Mutating a minibinder against a Nocardiopsis DUF3291 protein

The target is a DUF3291 domain-containing protein from Nocardiopsis: MSTLLRRRSSSDHSRPAQNRFRAERPSRAAGPVLVEYRVITGEPAHLKVLARALRERIEDHMGHLGEVHFRHEEDRIRWVHLWHDATDLRSFVERTHDDLLAYRRESGTFPTVERTLWWSTAGTETTLDEAAGRAVHLREHGPRPHAFTLASPVPA

The starting binder, and first parent, is: GPPSYDTIVYVRSPDGTSIERIDLPDIPKVDYDPKERMVYVIDVDDNVTEVALADPNLSIEIEERPR

The predicted pose of the binder on its target:
Amino acid sequence: MSTLLRRRSSSDHSRPAQNRFRAERPSRAAGPVLVEYRVITGEPAHLKVLARALRERIEDHMGHLGEVHFRHEEDRIRWVHLWHDATDLRSFVERTHDDLLAYRRESGTFPTVERTLWWSTAGTETTLDEAAGRAVHLREHGPRPHAFTLASPVPA
Amino acid sequence: GPPSYDTIVYVRSPDGTSIERIDLPDIPKVDYDPKERMVYVIDVDDNVTEVALADPNLSIEIEERPR
């Protein structure tokens, strides 16, 4: 940033889950699907509003293949979703930036979003424990085929 | 693939003159809140950087250009 601007950060975390949905049946693609593990941490009441907005927008989004897990803990959401590719996921992420801004406007802070991606031929069988393990791998090693980010994507 | 954007942030004086230009490649979202005097930079992974505009006489204009 320029010398005329000062930097400030936002954050906050944690708490256990509620299972709200069962997995939808993904289409049979001719190759692996992109698995997205997303953890969103924030103020409980505002996080509920954000989650509703995100789930409404994702329902008909191109390339969204299904929801495998959704857990809404008090101040944390963990989800596992399946995507056709990173392009479609990036489009959804960019479409929902305004929802993050709305959250900031109402609560005074941004939620913390952590995203972990990997390719899988068995995406519908992903467990939250597997997803958490890949998130740890991403944090410990940086982007690798086992776990990566949209900023550092790995091809299928 | 999806369109990539070059986001350009202009820091302007009260008469509208640009006094600084900041190029932010691969940043899909920049938002300016004039009431809070905060600039929010959101990257492709939803990481947020919050930048305070310290000088009360300056304003921010944001331009998004497809590459």
């Amino acid at each position: 940033m320029s010398t005329l601007l000062r930097r400030r950060s936002s954050s906050d975390h944690s708490r256990p889950a509620q299972n709200r949905f069962r997995a939808e049946r993904p289409s049979r693609a001719a190759g692996p699907v992109l698995v997205e593990y997303r953890v969103i941490t924030g103020e409980p009441a505002h996080l509920k509003v954000l989650a509703r907005a995100l789930r409404e927008r994702i329902e008909d989004h191109m390339g969204h293949l299904g929801e495998v897990h959704f857990r809404h803990e008090e101040d944390r959401i963990r989800w596992v979703h399946l995507w056709h590719d990173a392009t479609d996921l990036r489009s959804f992420v960019e479409r929902t930036h305004d929802d993050l801004l709305a959250y900031r406007r109402e609560s005074g802070t941004f939620p913390t979003v952590e995203r972990t991606l990997w390719w899988s031929t068995a995406g519908t069988e992903t467990t939250l424990d597997e997803a958490a393990g890949r998130a740890v791998h991403l944090r410990e090693h940086g982007p690798r085929p086992h776990a990566f980010t949209l900023a550092s994507p790995v091809p299928a | 693939g999806p369109p990539s954007y070059d986001t350009i942030v202009y820091v302007r004086s009260p008469d509208g003159t640009s006094i600084e230009r900041i190029d932010l490649p691969d940043i899909p979202k920049v938002d300016y809140d004039p009431k809070e005097r905060m600039v929010y930079v959101i990257d492709v992974d939803d990481n947020v950087t919050e930048v305070a505009l310290a000088d009360p006489n300056l304003s921010i204009e944001i331009e998004e250009r497809p590459r």

All structures and binding outcomes here are computed predictions, not measurements.

In round 1, are the binder mutations Ile22→Asn, Lys29→Met and Glu50→Trp expected to increase affinity?

Prediction: No; a large decrease is expected. The variant cannot be placed reliably on the target. The mutations remove charges that pair Lys29 with target Asp98 and Glu50 with target Arg8, a plausible cost. Ile22 also touches target Ser2 in the parent.

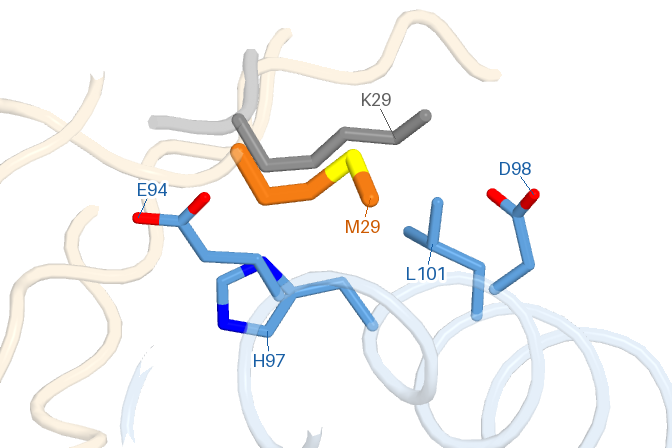
Lys29→Met on the parent's pose near target Asp98 and Leu101, with the old side chain gray, the new orange and target residues blue. Here and below, any dashes link polar atoms that lie close in one sampled model; the text counts only contacts that most of the models share.

In round 2, how would you characterise the effect of Ile19→Val, Asp46→Ser and Asn47→Asp?

Prediction: Favourable; modelled binding improves, making this the parent. Ser46 keeps a hydrogen bond to target His97 and contact with Val113, but gives up target Leu100 and the Arg115 salt bridge. Binder positions 19 and 47 make little contact, so the gain is unexplained.

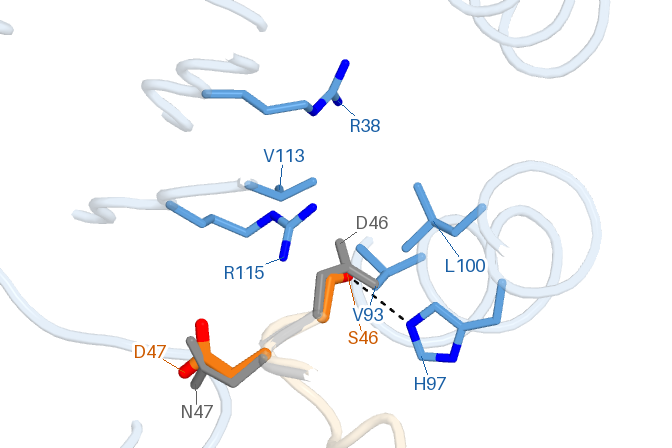
Asp46→Ser and Asn47→Asp with target His97, Val113 and Arg115.

How does round 3, Glu36→Pro, Ile42→Leu, Asp45→Glu and Glu50→Pro, change affinity?

Prediction: It probably lowers it sharply. No dependable complex emerges. Pro36 cannot replace a salt bridge to target Arg104, and Pro50 may distort its strand. Also altered are Ile42, lying against target His97 and Leu101, and Asp45, hydrogen-bonded to the backbone of target Leu150 and Ala151.

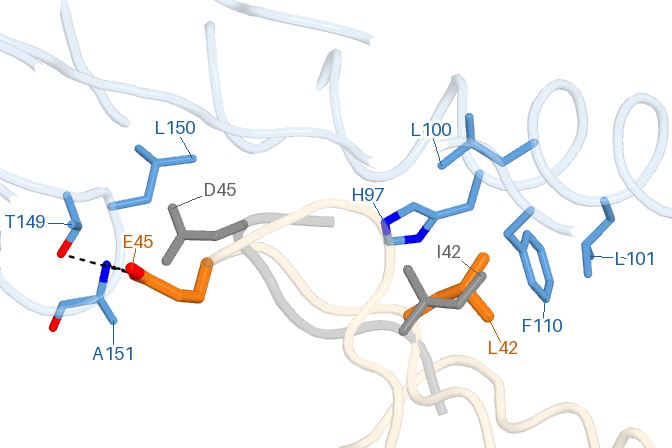
Asp45→Glu and Ile42→Leu with target His97, Leu101, Leu150 and Ala151.

What consequence does round 4, Pro2→Asn, Glu36→Met, Tyr40→Trp and Glu50→Lys, have?

Prediction: Computed binding becomes much weaker. The binder shifts, and its positions 2, 36 and 50 lose steady contact. Trp40 rests on target Arg104 and Phe110 but lacks tyrosine's hydrogen bond to Arg104. Removing two acids may disfavour this positively charged patch, even though binder Asp31 now pairs with Arg104.

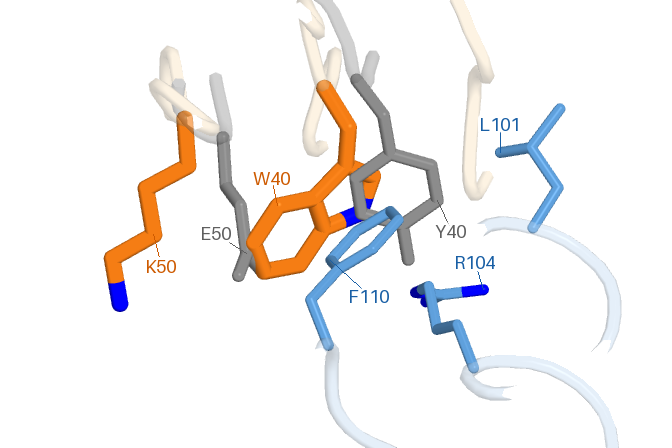
Tyr40→Trp and Glu50→Lys with target Leu101, Arg104 and Phe110.

Would the round 5 variant, Asp26→Trp and Asp31→Ser, keep, gain or lose binding?

Prediction: It is likely to lose binding. Trp26 loses a glancing contact with target Arg90, while Ser31 still meets target Leu101 and binder Ser4 gains a hydrogen bond to target Glu94. These small changes explain little; lost negative charge may matter.

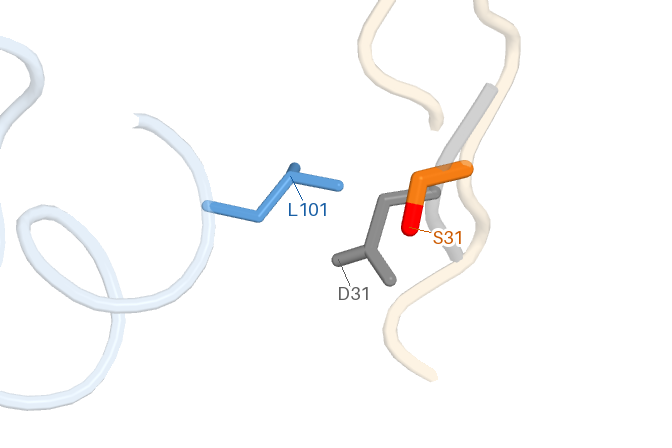
Asp31→Ser beside target Leu101, with the parent laid onto the new pose.

In round 6, are Pro28→His, Glu36→Tyr and Ser46→Gln expected to increase affinity?

Prediction: No; a steep decrease is expected. Gln46 adds hydrogen bonds to target Val93, Thr96 and Arg115. However, His28 loses proline's packing against target Glu94 and His97, and Tyr36 only brushes target Arg104, without a salt bridge. Extra contacts at one position do not ensure a better design.

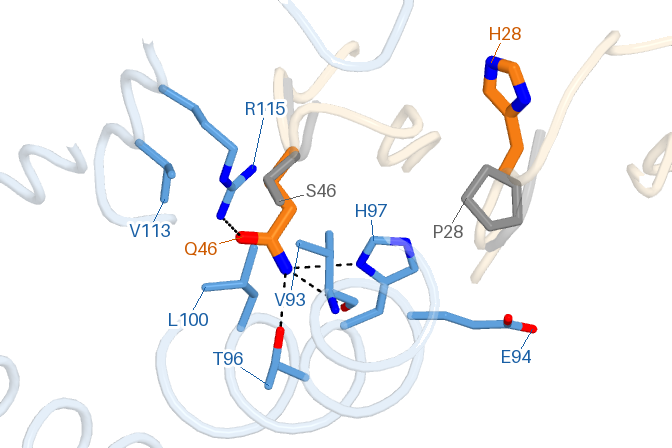
Ser46→Gln and Pro28→His with target Val93, Glu94, His97 and Arg115.

In round 7, what is the effect of Pro28→Val, Asp45→Ser and Ser46→His?

Prediction: Unfavourable; modelled binding suffers greatly. The binder finds no convincing position. Ser45 may be too short for aspartate's hydrogen bonds, His46 may crowd target His97 and Val113, and Val28 lacks proline's loop-stiffening ring. Their separate effects are unknown.

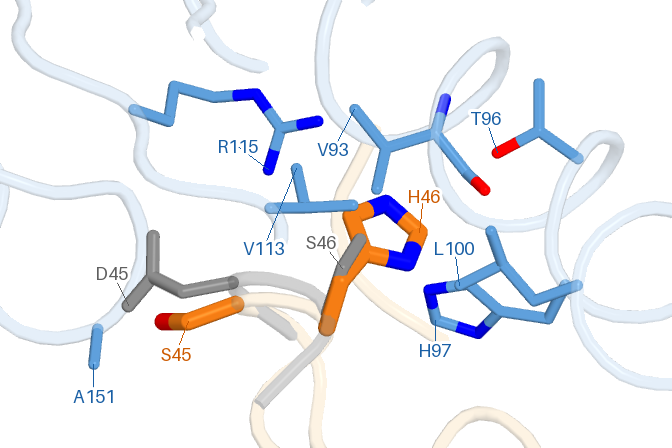
Asp45→Ser and Ser46→His on the parent's pose near target His97, Val113 and Arg115.

How does round 8, Ser4→Arg, Thr7→Val, Ile8→Thr and Glu64→Val, change affinity?

Prediction: It probably raises it, and this becomes the parent. Arg4, in a loop, forms a salt bridge to target Glu94 despite the like charge of target Arg90 nearby. That may help, but the other mutations, though out of contact, could contribute. The pose shifts, and binder Ser46 loses its hydrogen bond to target His97.

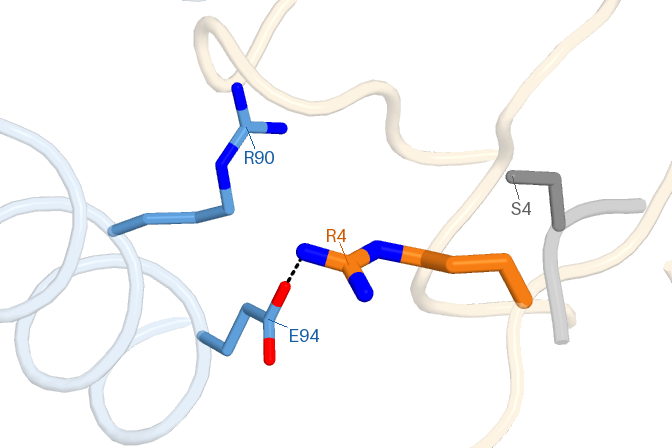
Ser4→Arg with target Arg90 and Glu94, the parent laid onto the new pose.

What consequence does round 9, Asp26→Tyr, Lys29→Ala, Thr49→Ile and Glu50→Leu, have?

Prediction: Binding is expected to become far weaker. No trustworthy pose results. The parent's Asp26 now pairs with target Arg90, and Lys29 with target Asp98; neither replacement can form a salt bridge. Alanine also lacks lysine's reach across target His97 and Leu101.

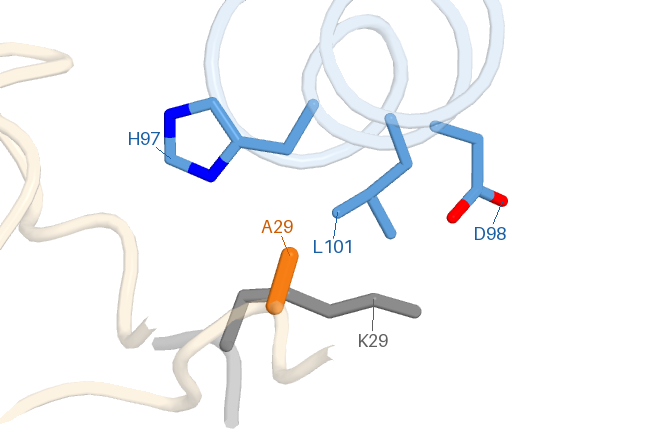
Lys29→Ala with target His97, Asp98 and Leu101.

Would the round 10 variant, Asp31→Tyr, Val44→Met and Glu50→Asn, keep, gain or lose binding?

Prediction: It is likely to lose a great deal. Tyr31 still touches target Leu101, but Met44 leaves target Leu150 and Ala151 for Arg90 and Glu94, and Asn50 leaves target Phe110. The binder shifts, breaking its Asp26 salt bridge. Compact valine may fit that nonpolar spot better.

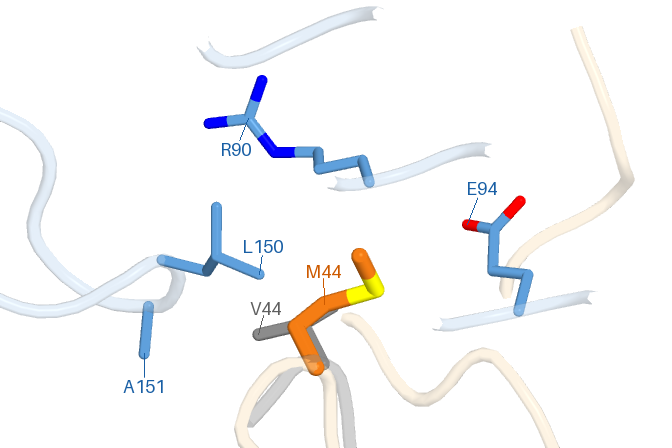
Val44→Met with target Arg90, Glu94, Leu150 and Ala151.

In round 11, are Glu36→Leu, Asp45→Glu and Glu50→Asn expected to increase affinity?

Prediction: No; a large fall is expected. The binder's placement is uncertain. Leu36 cannot pair with target Arg104, and Asn50 removes another acid. Glu45 preserves charge, but its extra carbon may misalign the hydrogen bonds to target Leu150 and Ala151.

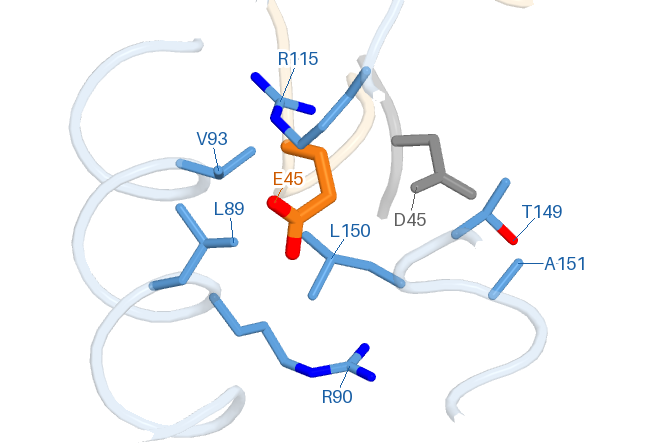
Asp45→Glu on the parent's pose near target Arg115, Leu150 and Ala151.

In round 12, how would you characterise Glu36→Asp, Asp45→His and Asp47→Asn?

Prediction: Strongly unfavourable; computed binding suffers. No reliable pose is found. Asp36 shortens the reach toward target Arg104, and Asn47 neutralises a residue grazing target Val113. The ring of His45 is probably a poor substitute for a small carboxylate accepting backbone hydrogen bonds.

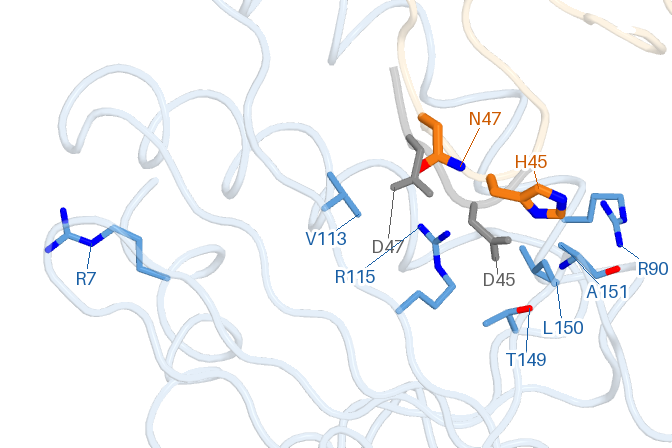
Asp45→His and Asp47→Asn with target Arg7, Val113, Arg115 and Leu150.

How does round 13, Ile22→Val, Ser46→Gly, Thr49→Ile and Val51→Ile, change affinity?

Prediction: It probably lowers it greatly. The model settles on no clear complex. Of these residues, only Ser46 steadily touches the target in the parent, meeting Val113 and hydrogen-bonding to Arg115. Glycine removes that side chain and may loosen the strand, though the other mutations could affect folding.

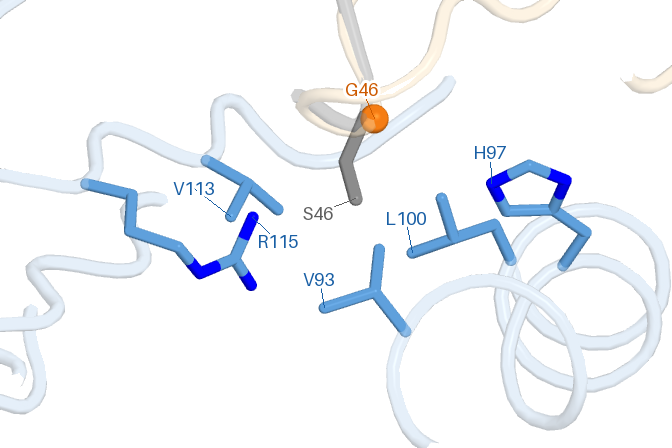
Ser46→Gly with target His97, Val113 and Arg115.

What consequence does round 14, Lys29→Arg and Asp31→Glu, have?

Prediction: Modelled binding becomes stronger, giving a new parent. Both strand residues keep their charge and lengthen. Arg29 retains target His97 and Asp98 but leaves Leu101, which Glu31 still touches. Target Arg104 switches its salt bridge from binder Glu36 to Glu50 and gains packing from Tyr40, while binder Ser46 loses its bond to target Arg115. The rearrangement may explain the gain.

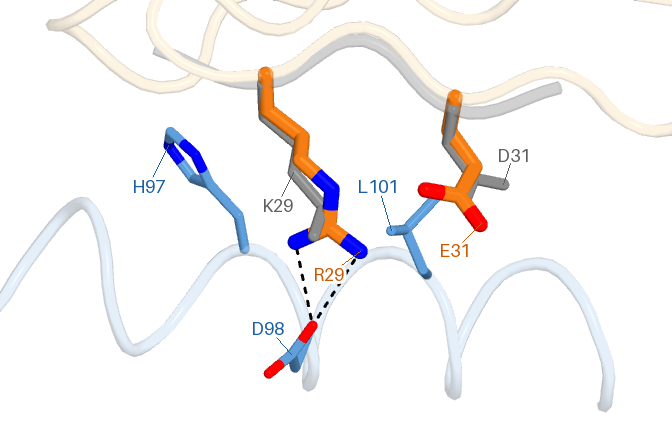
Lys29→Arg and Asp31→Glu with target His97, Asp98 and Leu101.

Would the round 15 variant, Tyr40→Trp, Val44→Trp and Val48→Trp, keep, gain or lose binding?

Prediction: It is likely to lose heavily. No credible pose remains. In the parent, Tyr40 and Val48 both rest on target Phe110, and Val44 on target Leu150 and Ala151. Bulky tryptophans probably overcrowd these sites.

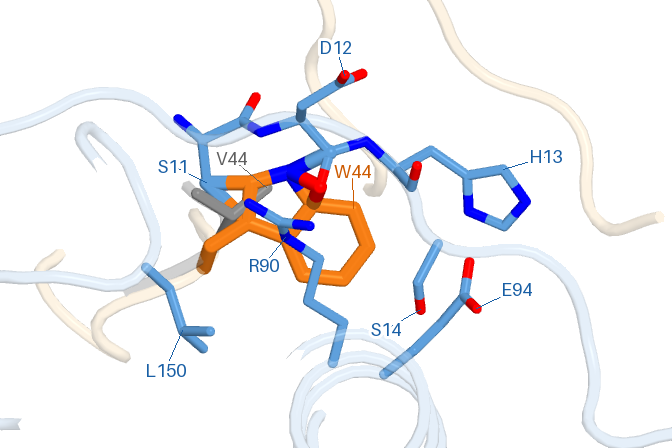
Val44→Trp with target Arg90, Glu94 and Leu150.

In round 16, are Asp45→Ala and Leu58→Thr expected to increase affinity?

Prediction: No; a large decrease is expected. Ala45 loses the hydrogen bonds to target Arg115, Leu150 and Ala151, and merely grazes target Val113 and Arg115. Thr58 gains backbone hydrogen bonds to target Ser2, which apparently do not compensate.

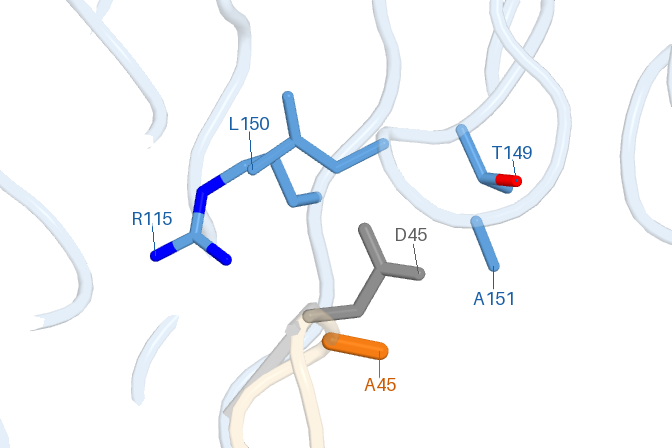
Asp45→Ala with target Arg115, Thr149, Leu150 and Ala151.

The best design carries the mutations of rounds 2, 8 and 14 and is predicted to bind far better than the start: GPPRYDVTVYVRSPDGTSVERIDLPDIPRVEYDPKERMVYVIDVDSDVTEVALADPNLSIEIEVRPR

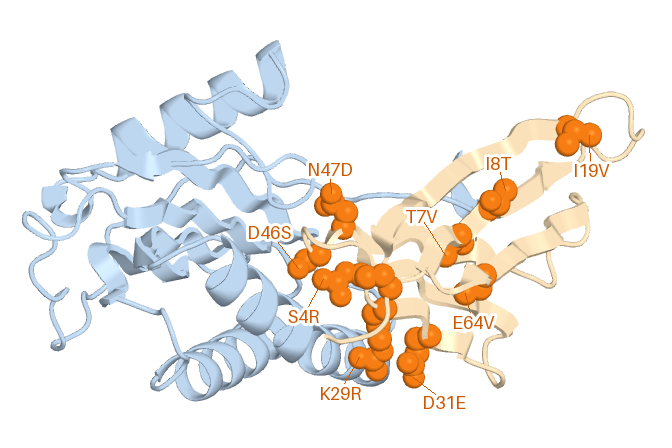
The whole final complex, with the target pale blue, the binder pale orange and side chains that differ from the start as orange spheres.

What does this target want from a binder?

Because mutations came in groups, each preference is an inference. The predictions favor Asp45 against the backbone of target Leu150 and Ala151; every variant replacing it fares far worse. Beside it they favor compact Val44 and a small, polar Ser46. Binder Pro28, Tyr40, Ile42 and Val48 supply packing across target His97, Leu101 and Phe110, with Tyr40 also hydrogen-bonding to target Arg104.

Around this core, the predictions favor matched charges: binder Arg4 and Arg29 opposite target Glu94 and Asp98, binder Asp47 and Glu50 opposite target Arg7 and Arg104, and an acid at binder position 31. They disfavor stripping these charges or Glu36, enlarging Val44, and crowding the interface with tryptophan.